Designing an antibody against a charged face of a CsbD protein

A surface crowded with opposite charges is awkward to bind, because a side chain that suits one patch can be repelled by the next. This bacterial CsbD family protein presented that problem on a mostly helical face, where a run of acidic residues lay beside lysines and arginines. The structures were modeled and the outcomes computed, so every effect on binding is a prediction.

Target sequence: MNWDQIEGRWKQMRGHVKREWGRLTDDDLDEIEGQQEKLVGLVQEAYGVKREEADRQVRNWFDRL

Starting antibody Fv: VH: EVKLVESGGGLVKPGGSLKLSCTASGIILSKFSLSWVRQIPEKRLEWVASILRLGRIKYPDSVKGRFTISRDNVRNILYLQMSSLRSEDTALYYCARDRQFDYWGQGTLVTVSS VL: DIVMTQAAFSNPVTLGTSASISCRSTKSLLDSDGVNNLYWYLQKPGQSPQLLIYQVSNRYSGVPDRFSSSGSGTDFTLRISRVEAEDVGVYYCAQSSLAIFTFGGGTKLEIK

H: and L: mark the antibody's heavy and light chains, each numbered sequentially, and unprefixed residues belong to the target. Initially, the heavy loops faced the acidic stretch from Asp26 to Glu33, while the light loops mainly met the basic stretch from Lys11 to Arg19. Each candidate was built on the running best and compared with it.

The first candidate combined H:Asp98 to Asn with L:Ser97 to Asp, and predicted affinity increased. In CDR-H3, the neutral amide removed a negative charge near Asp27. In CDR-L3, the serine had only grazed Lys11, whereas the aspartate formed a salt bridge with it. Either could have helped, and both were kept.

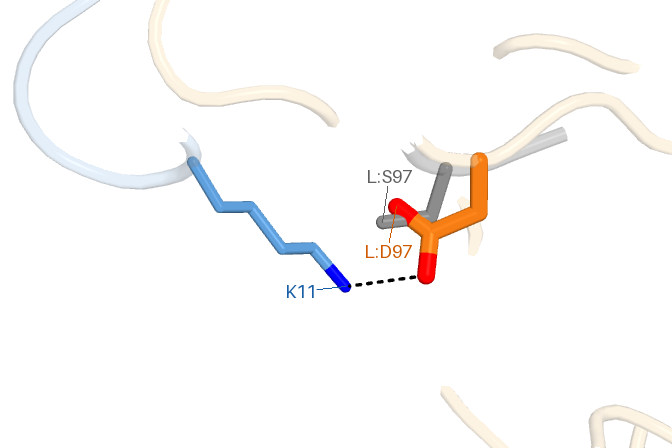
L:Ser97 to Asp beside Lys11, with the old side chain gray, the new one orange and the target blue, as in all close-ups. In every panel, a dashed line is a polar contact in that particular model; the text counts only contacts that most of the models share.

H:Leu52 to Ile, H:Leu54 to Ile and H:Lys58 to Glu together underperformed badly in silico. The CDR-H2 leucines had rested against Asp30, Glu31 and Leu42, and the lysine had paired with Glu33. No reliable pose emerged, so repulsion from Glu33 and a poor fit of the branched isoleucines remained conjectures.

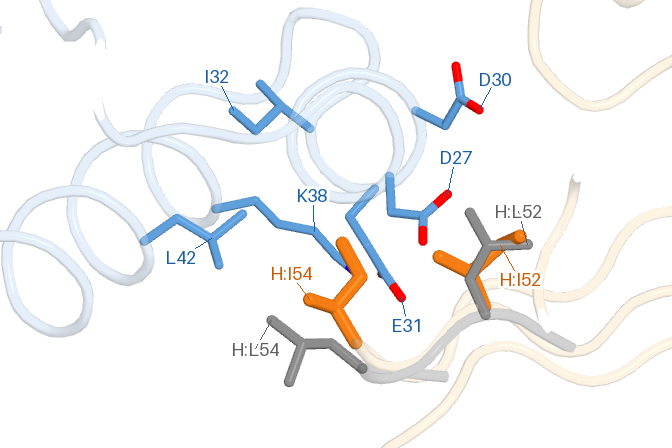
H:Leu52 to Ile and H:Leu54 to Ile, overlaid on the earlier pose near Asp30, Glu31 and Leu42.

L:Phe101 to Tyr, alone, was favored by the calculation and carried forward. Neither ring made steady contact with the target from this CDR-L3 position, so the contacts did not explain the gain.

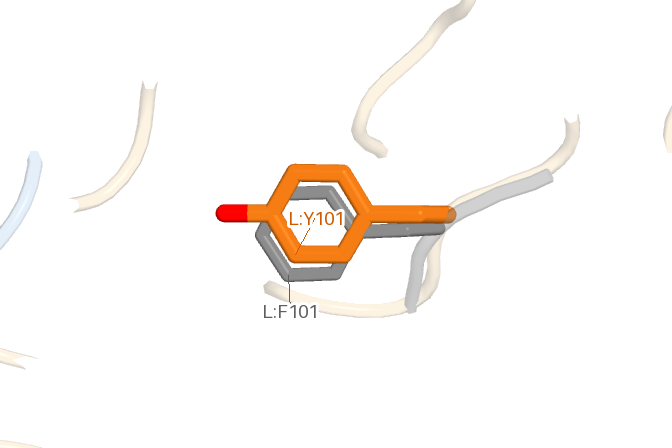
L:Phe101 to Tyr, with no target residue close enough to draw.

The next candidate, H:Ser33 to Ala, H:Arg56 to Ser and H:Arg99 to Glu, was expected to hurt binding and was dropped. H:33 in CDR-H1 still only brushed Asp27. The serine in CDR-H2 hydrogen-bonded to Glu31 but gave up the arginine's salt bridge to Glu33. In CDR-H3, the glutamate lost the bridge to Asp30 and put negative charge beside Asp26 and Asp27, a plausible liability. The pose also shifted, and H:Lys58 parted from Glu33.

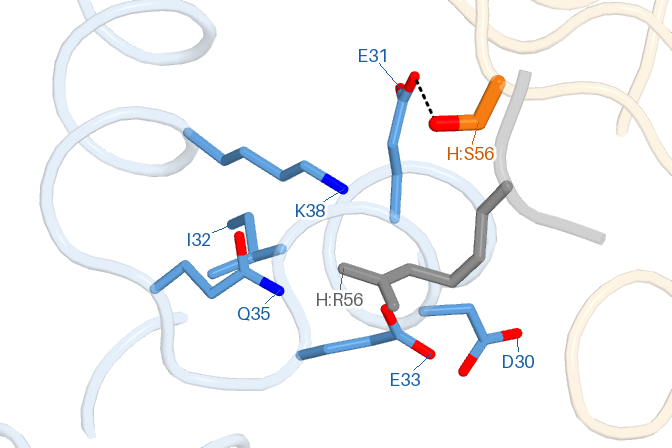
H:Arg56 to Ser near Glu31, Glu33, Gln35 and Lys38.

With L:Asp33 to Arg in CDR-L1, predicted affinity decreased sharply. The aspartate had paired with Lys18 while sitting near Asp26. Arginine reversed the arrangement, bridging to Asp26 but bringing positive charge against Lys18. The basic neighbor apparently mattered more, and the aspartate stayed.

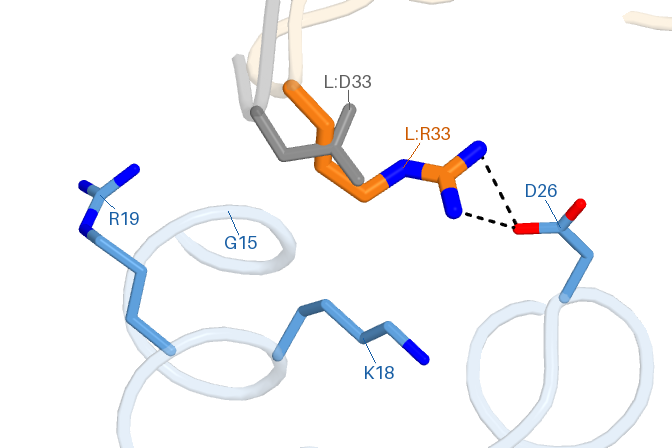
L:Asp33 to Arg among Lys18, Arg19 and Asp26.

L:Leu98 to Met was predicted to be neutral. The flexible methionine lay against Trp10, Lys11 and Glu33, where the CDR-L3 leucine had made only glancing contacts. That extra contact brought no clear benefit, so the leucine remained.

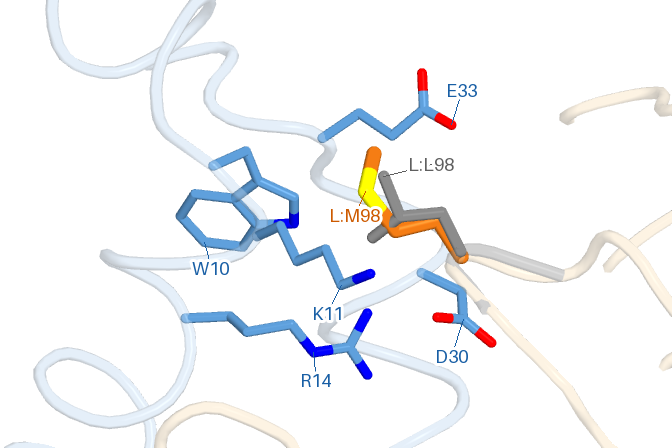
L:Leu98 to Met near Trp10, Lys11 and Glu33.

The calculation strongly disfavored H:Arg99 to Glu combined with L:Leu98 to Met and L:Ala99 to Gly. Again the glutamate forfeited the Asp30 salt bridge and sat beside Asp26 and Asp27. The methionine touched Arg14, and the glycine lost the alanine's contact with Asp30. Both rejected candidates containing H:Glu99 pointed to the charge reversal, although neither isolated it.

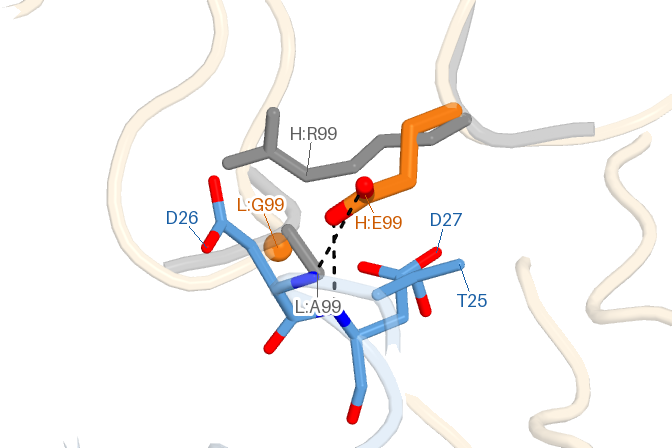
H:Arg99 to Glu and L:Ala99 to Gly near Thr25, Asp26 and Asp27, with the old binder overlaid on the new pose.

H:Leu52 to Arg, H:Leu54 to Ile and L:Leu98 to Lys were together predicted to be highly deleterious. No dependable pose was found, so their new contacts were unknown. Arginine might seem suited to Asp30 and Glu31, but it replaced a nonpolar contact there, and the lysine added positive charge near Arg14. None was retained.

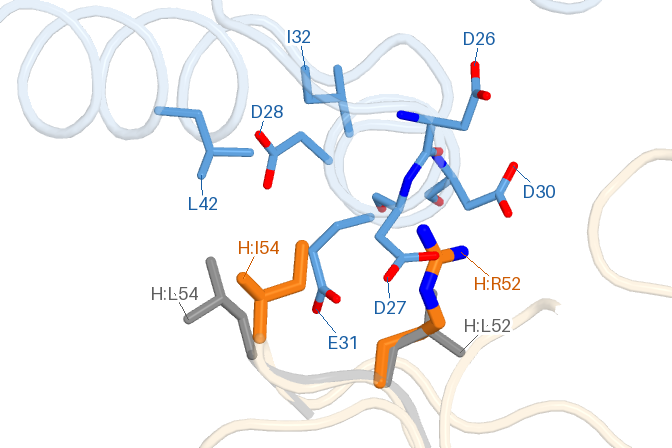
H:Leu52 to Arg and H:Leu54 to Ile, overlaid on the earlier pose near Asp30, Glu31 and Leu42.

Predicted affinity fell steeply with H:Arg53 to Asp, L:Asp97 to Asn and L:Ala99 to Gly. This discarded candidate could not be placed with confidence. It removed the side chains that had bridged to Asp28, Glu45 and Lys11, along with a methyl group against Asp30, and the new CDR-H2 aspartate would presumably have faced acidic neighbors.

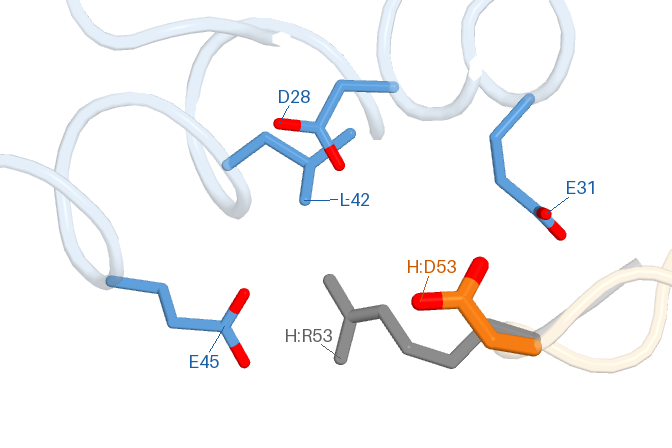
H:Arg53 to Asp, overlaid on the earlier pose near Asp28, Glu31 and Glu45.

H:Ser33 to Gly, L:Ser32 to Lys and L:Asp97 to Leu underperformed heavily in silico and were set aside. The pose was again uncertain. H:Ser33 had scarcely reached Asp27, but L:Ser32 in CDR-L1 had hydrogen-bonded to the backbone of Lys11, Gln12 and Gly15. Adding a lysine there while removing Lys11's acidic partner probably suited this basic helix poorly.

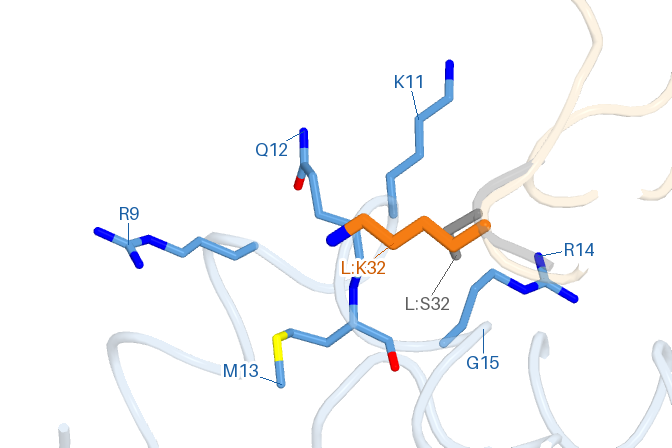
L:Ser32 to Lys, overlaid on the earlier pose near Lys11, Gln12 and Gly15.

H:Leu52 to Tyr with L:Asp33 to Tyr outperformed the running best in silico and replaced it. The heavy-chain ring kept the contacts with Asp30 and Glu31 and extended to Asp27. The light-chain ring traded the Lys18 salt bridge for contact along Lys18 and Arg19, with no charge to repel Asp26. Elsewhere, H:Ser33 gained a hydrogen bond to Asp27. Tyrosine offers a broad face with a polar tip, which may suit charged surfaces, but neither substitution could be credited alone.

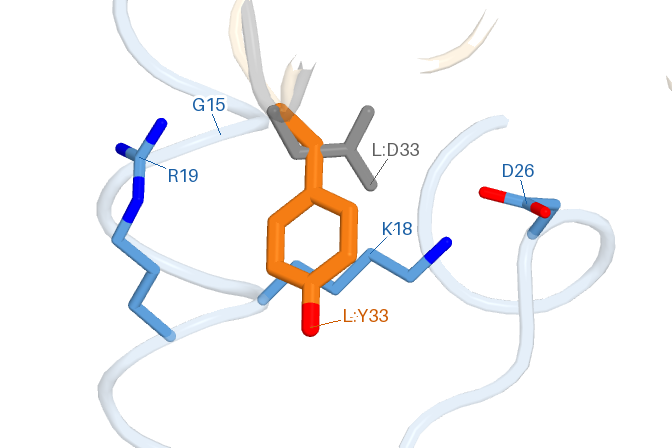
L:Asp33 to Tyr near Lys18, Arg19 and Asp26.

H:Ser33 to Ala, L:Ser32 to Tyr and L:Leu98 to Met were jointly expected to hurt binding considerably, and were not kept. The alanine lost the hydrogen bond to Asp27. The tyrosine lay against Lys11 and Gln12 without the serine's hydrogen bonds, while the methionine added contact with Trp10. H:Arg53 also lost its bridge to Glu45. The penalty could not be assigned to any one change.

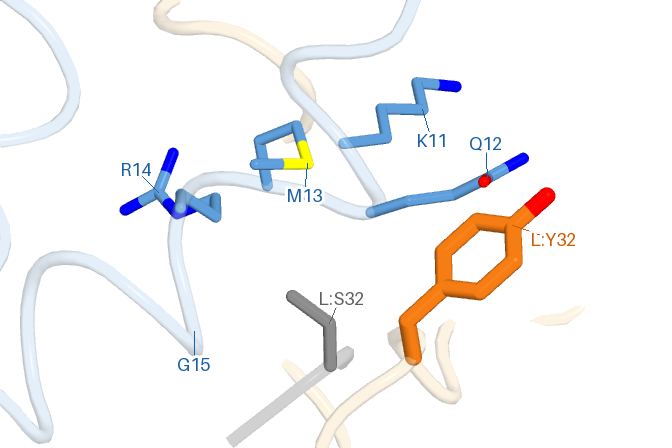
L:Ser32 to Tyr beside Lys11, Gln12 and Gly15.

Next, H:Arg56 to Ser, L:Ser32 to Tyr and L:Tyr33 to Asp were predicted to be beneficial, and all were adopted. The serine gave up the Glu33 salt bridge but hydrogen-bonded to Glu31 and Lys38. L:Tyr32 again covered Lys11 and Gln12, and the restored aspartate now paired with Arg19. Both H:Ser56 and L:Tyr32 had appeared in rejected candidates, so their effects either depended on context or had been masked by accompanying substitutions.

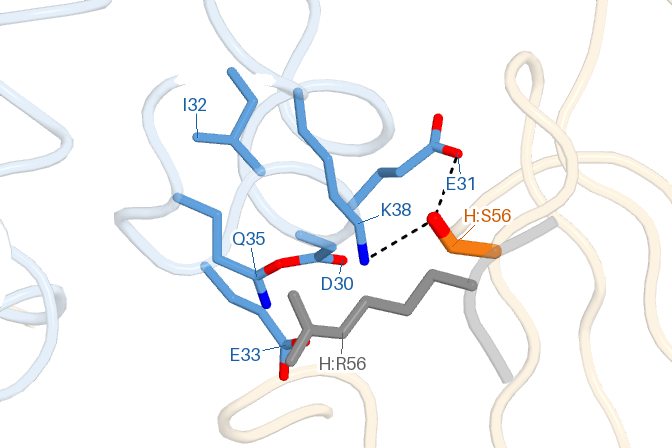
H:Arg56 to Ser near Glu31, Glu33 and Lys38.

H:Arg53 to Met with L:Ser96 to Tyr was disfavored by the calculation, leaving the running best unchanged. Methionine kept the backbone hydrogen bond to Glu31 and lay against Leu42 and Glu45, but could not bridge to Asp28. The CDR-L3 tyrosine, like the serine, hardly reached Asp30, and L:Ala99 lost contact with it. The missing salt bridge was a likely, though unisolated, cause.

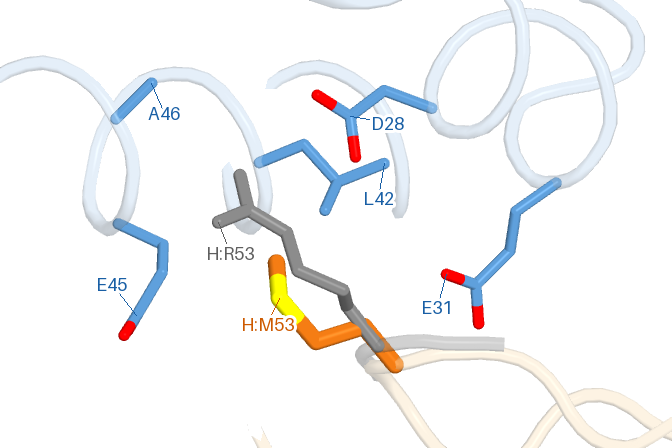
H:Arg53 to Met among Asp28, Glu31, Leu42 and Glu45.

With H:Ser33 to Ala, L:Val56 to Ala and L:Ala99 to Gly, predicted affinity increased, and the set was kept. H:Ala33 touched Asp27 without the serine's hydrogen bond, and L:56 in CDR-L2 made no steady target contact before or after. The glycine replaced the alanine's side-chain contact with a backbone hydrogen bond to Asp30, and H:Lys58 gained one to that residue's backbone. These bonds may have outweighed the loss.

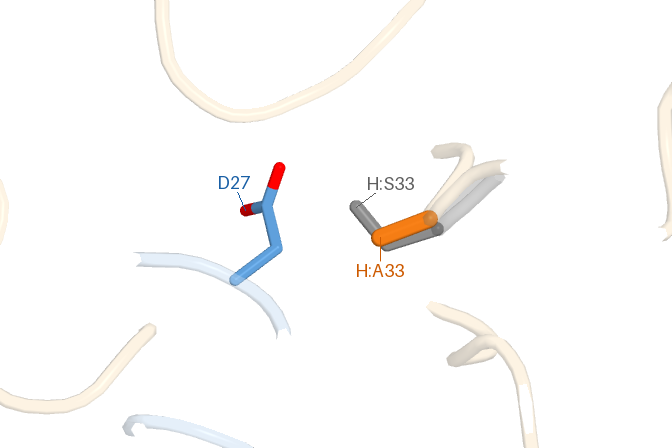
H:Ser33 to Ala beside Asp27.

That candidate was the best overall, with a confidently modeled interface and far better predicted binding than the start. It carried the substitutions to H:Ala33, H:Tyr52, H:Ser56, H:Asn98, L:Tyr32, L:Ala56, L:Asp97, L:Gly99 and L:Tyr101.

Final sequence: VH: EVKLVESGGGLVKPGGSLKLSCTASGIILSKFALSWVRQIPEKRLEWVASIYRLGSIKYPDSVKGRFTISRDNVRNILYLQMSSLRSEDTALYYCARNRQFDYWGQGTLVTVSS VL: DIVMTQAAFSNPVTLGTSASISCRSTKSLLDYDGVNNLYWYLQKPGQSPQLLIYQASNRYSGVPDRFSSSGSGTDFTLRISRVEAEDVGVYYCAQSDLGIYTFGGGTKLEIK

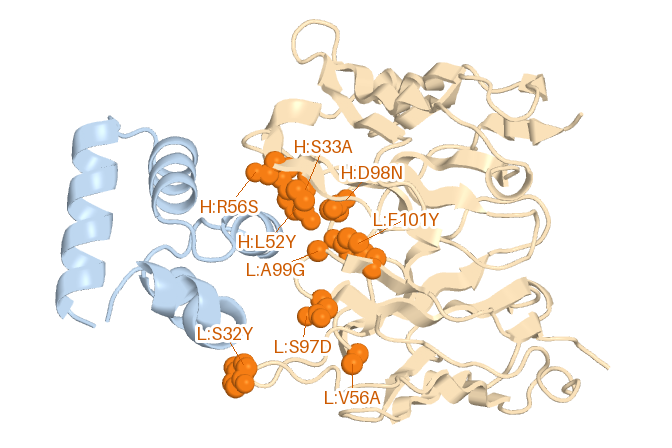
The final complex, with the target pale blue, the binder pale orange and side chains differing from the start as orange spheres.

The predictions favored a binder that matched each charged patch locally. On the acidic side, that meant positive side chains at H:53, H:58 and H:99 for Asp28, Glu33 and Asp30, and a neutral one at H:98. Around Glu31, it meant tyrosine at H:52, leucine at H:54 reaching Leu42, and hydrogen bonds from the CDR-H2 backbone and a small polar residue at H:56. On the basic side, the favored design placed aspartates at L:97 and L:33 for Lys11 and Arg19, with tyrosine at L:32 over Lys11 and Gln12. Small residues at H:33 and L:99 fitted beside Asp27 and Asp30.

The calculations argued against arginine at L:33 and against combinations that put acids at H:53, H:58 or H:99, put isoleucine at H:54, or removed the L:97 aspartate. Only the charge reversal at L:33 was tested alone, so the other warnings were less certain.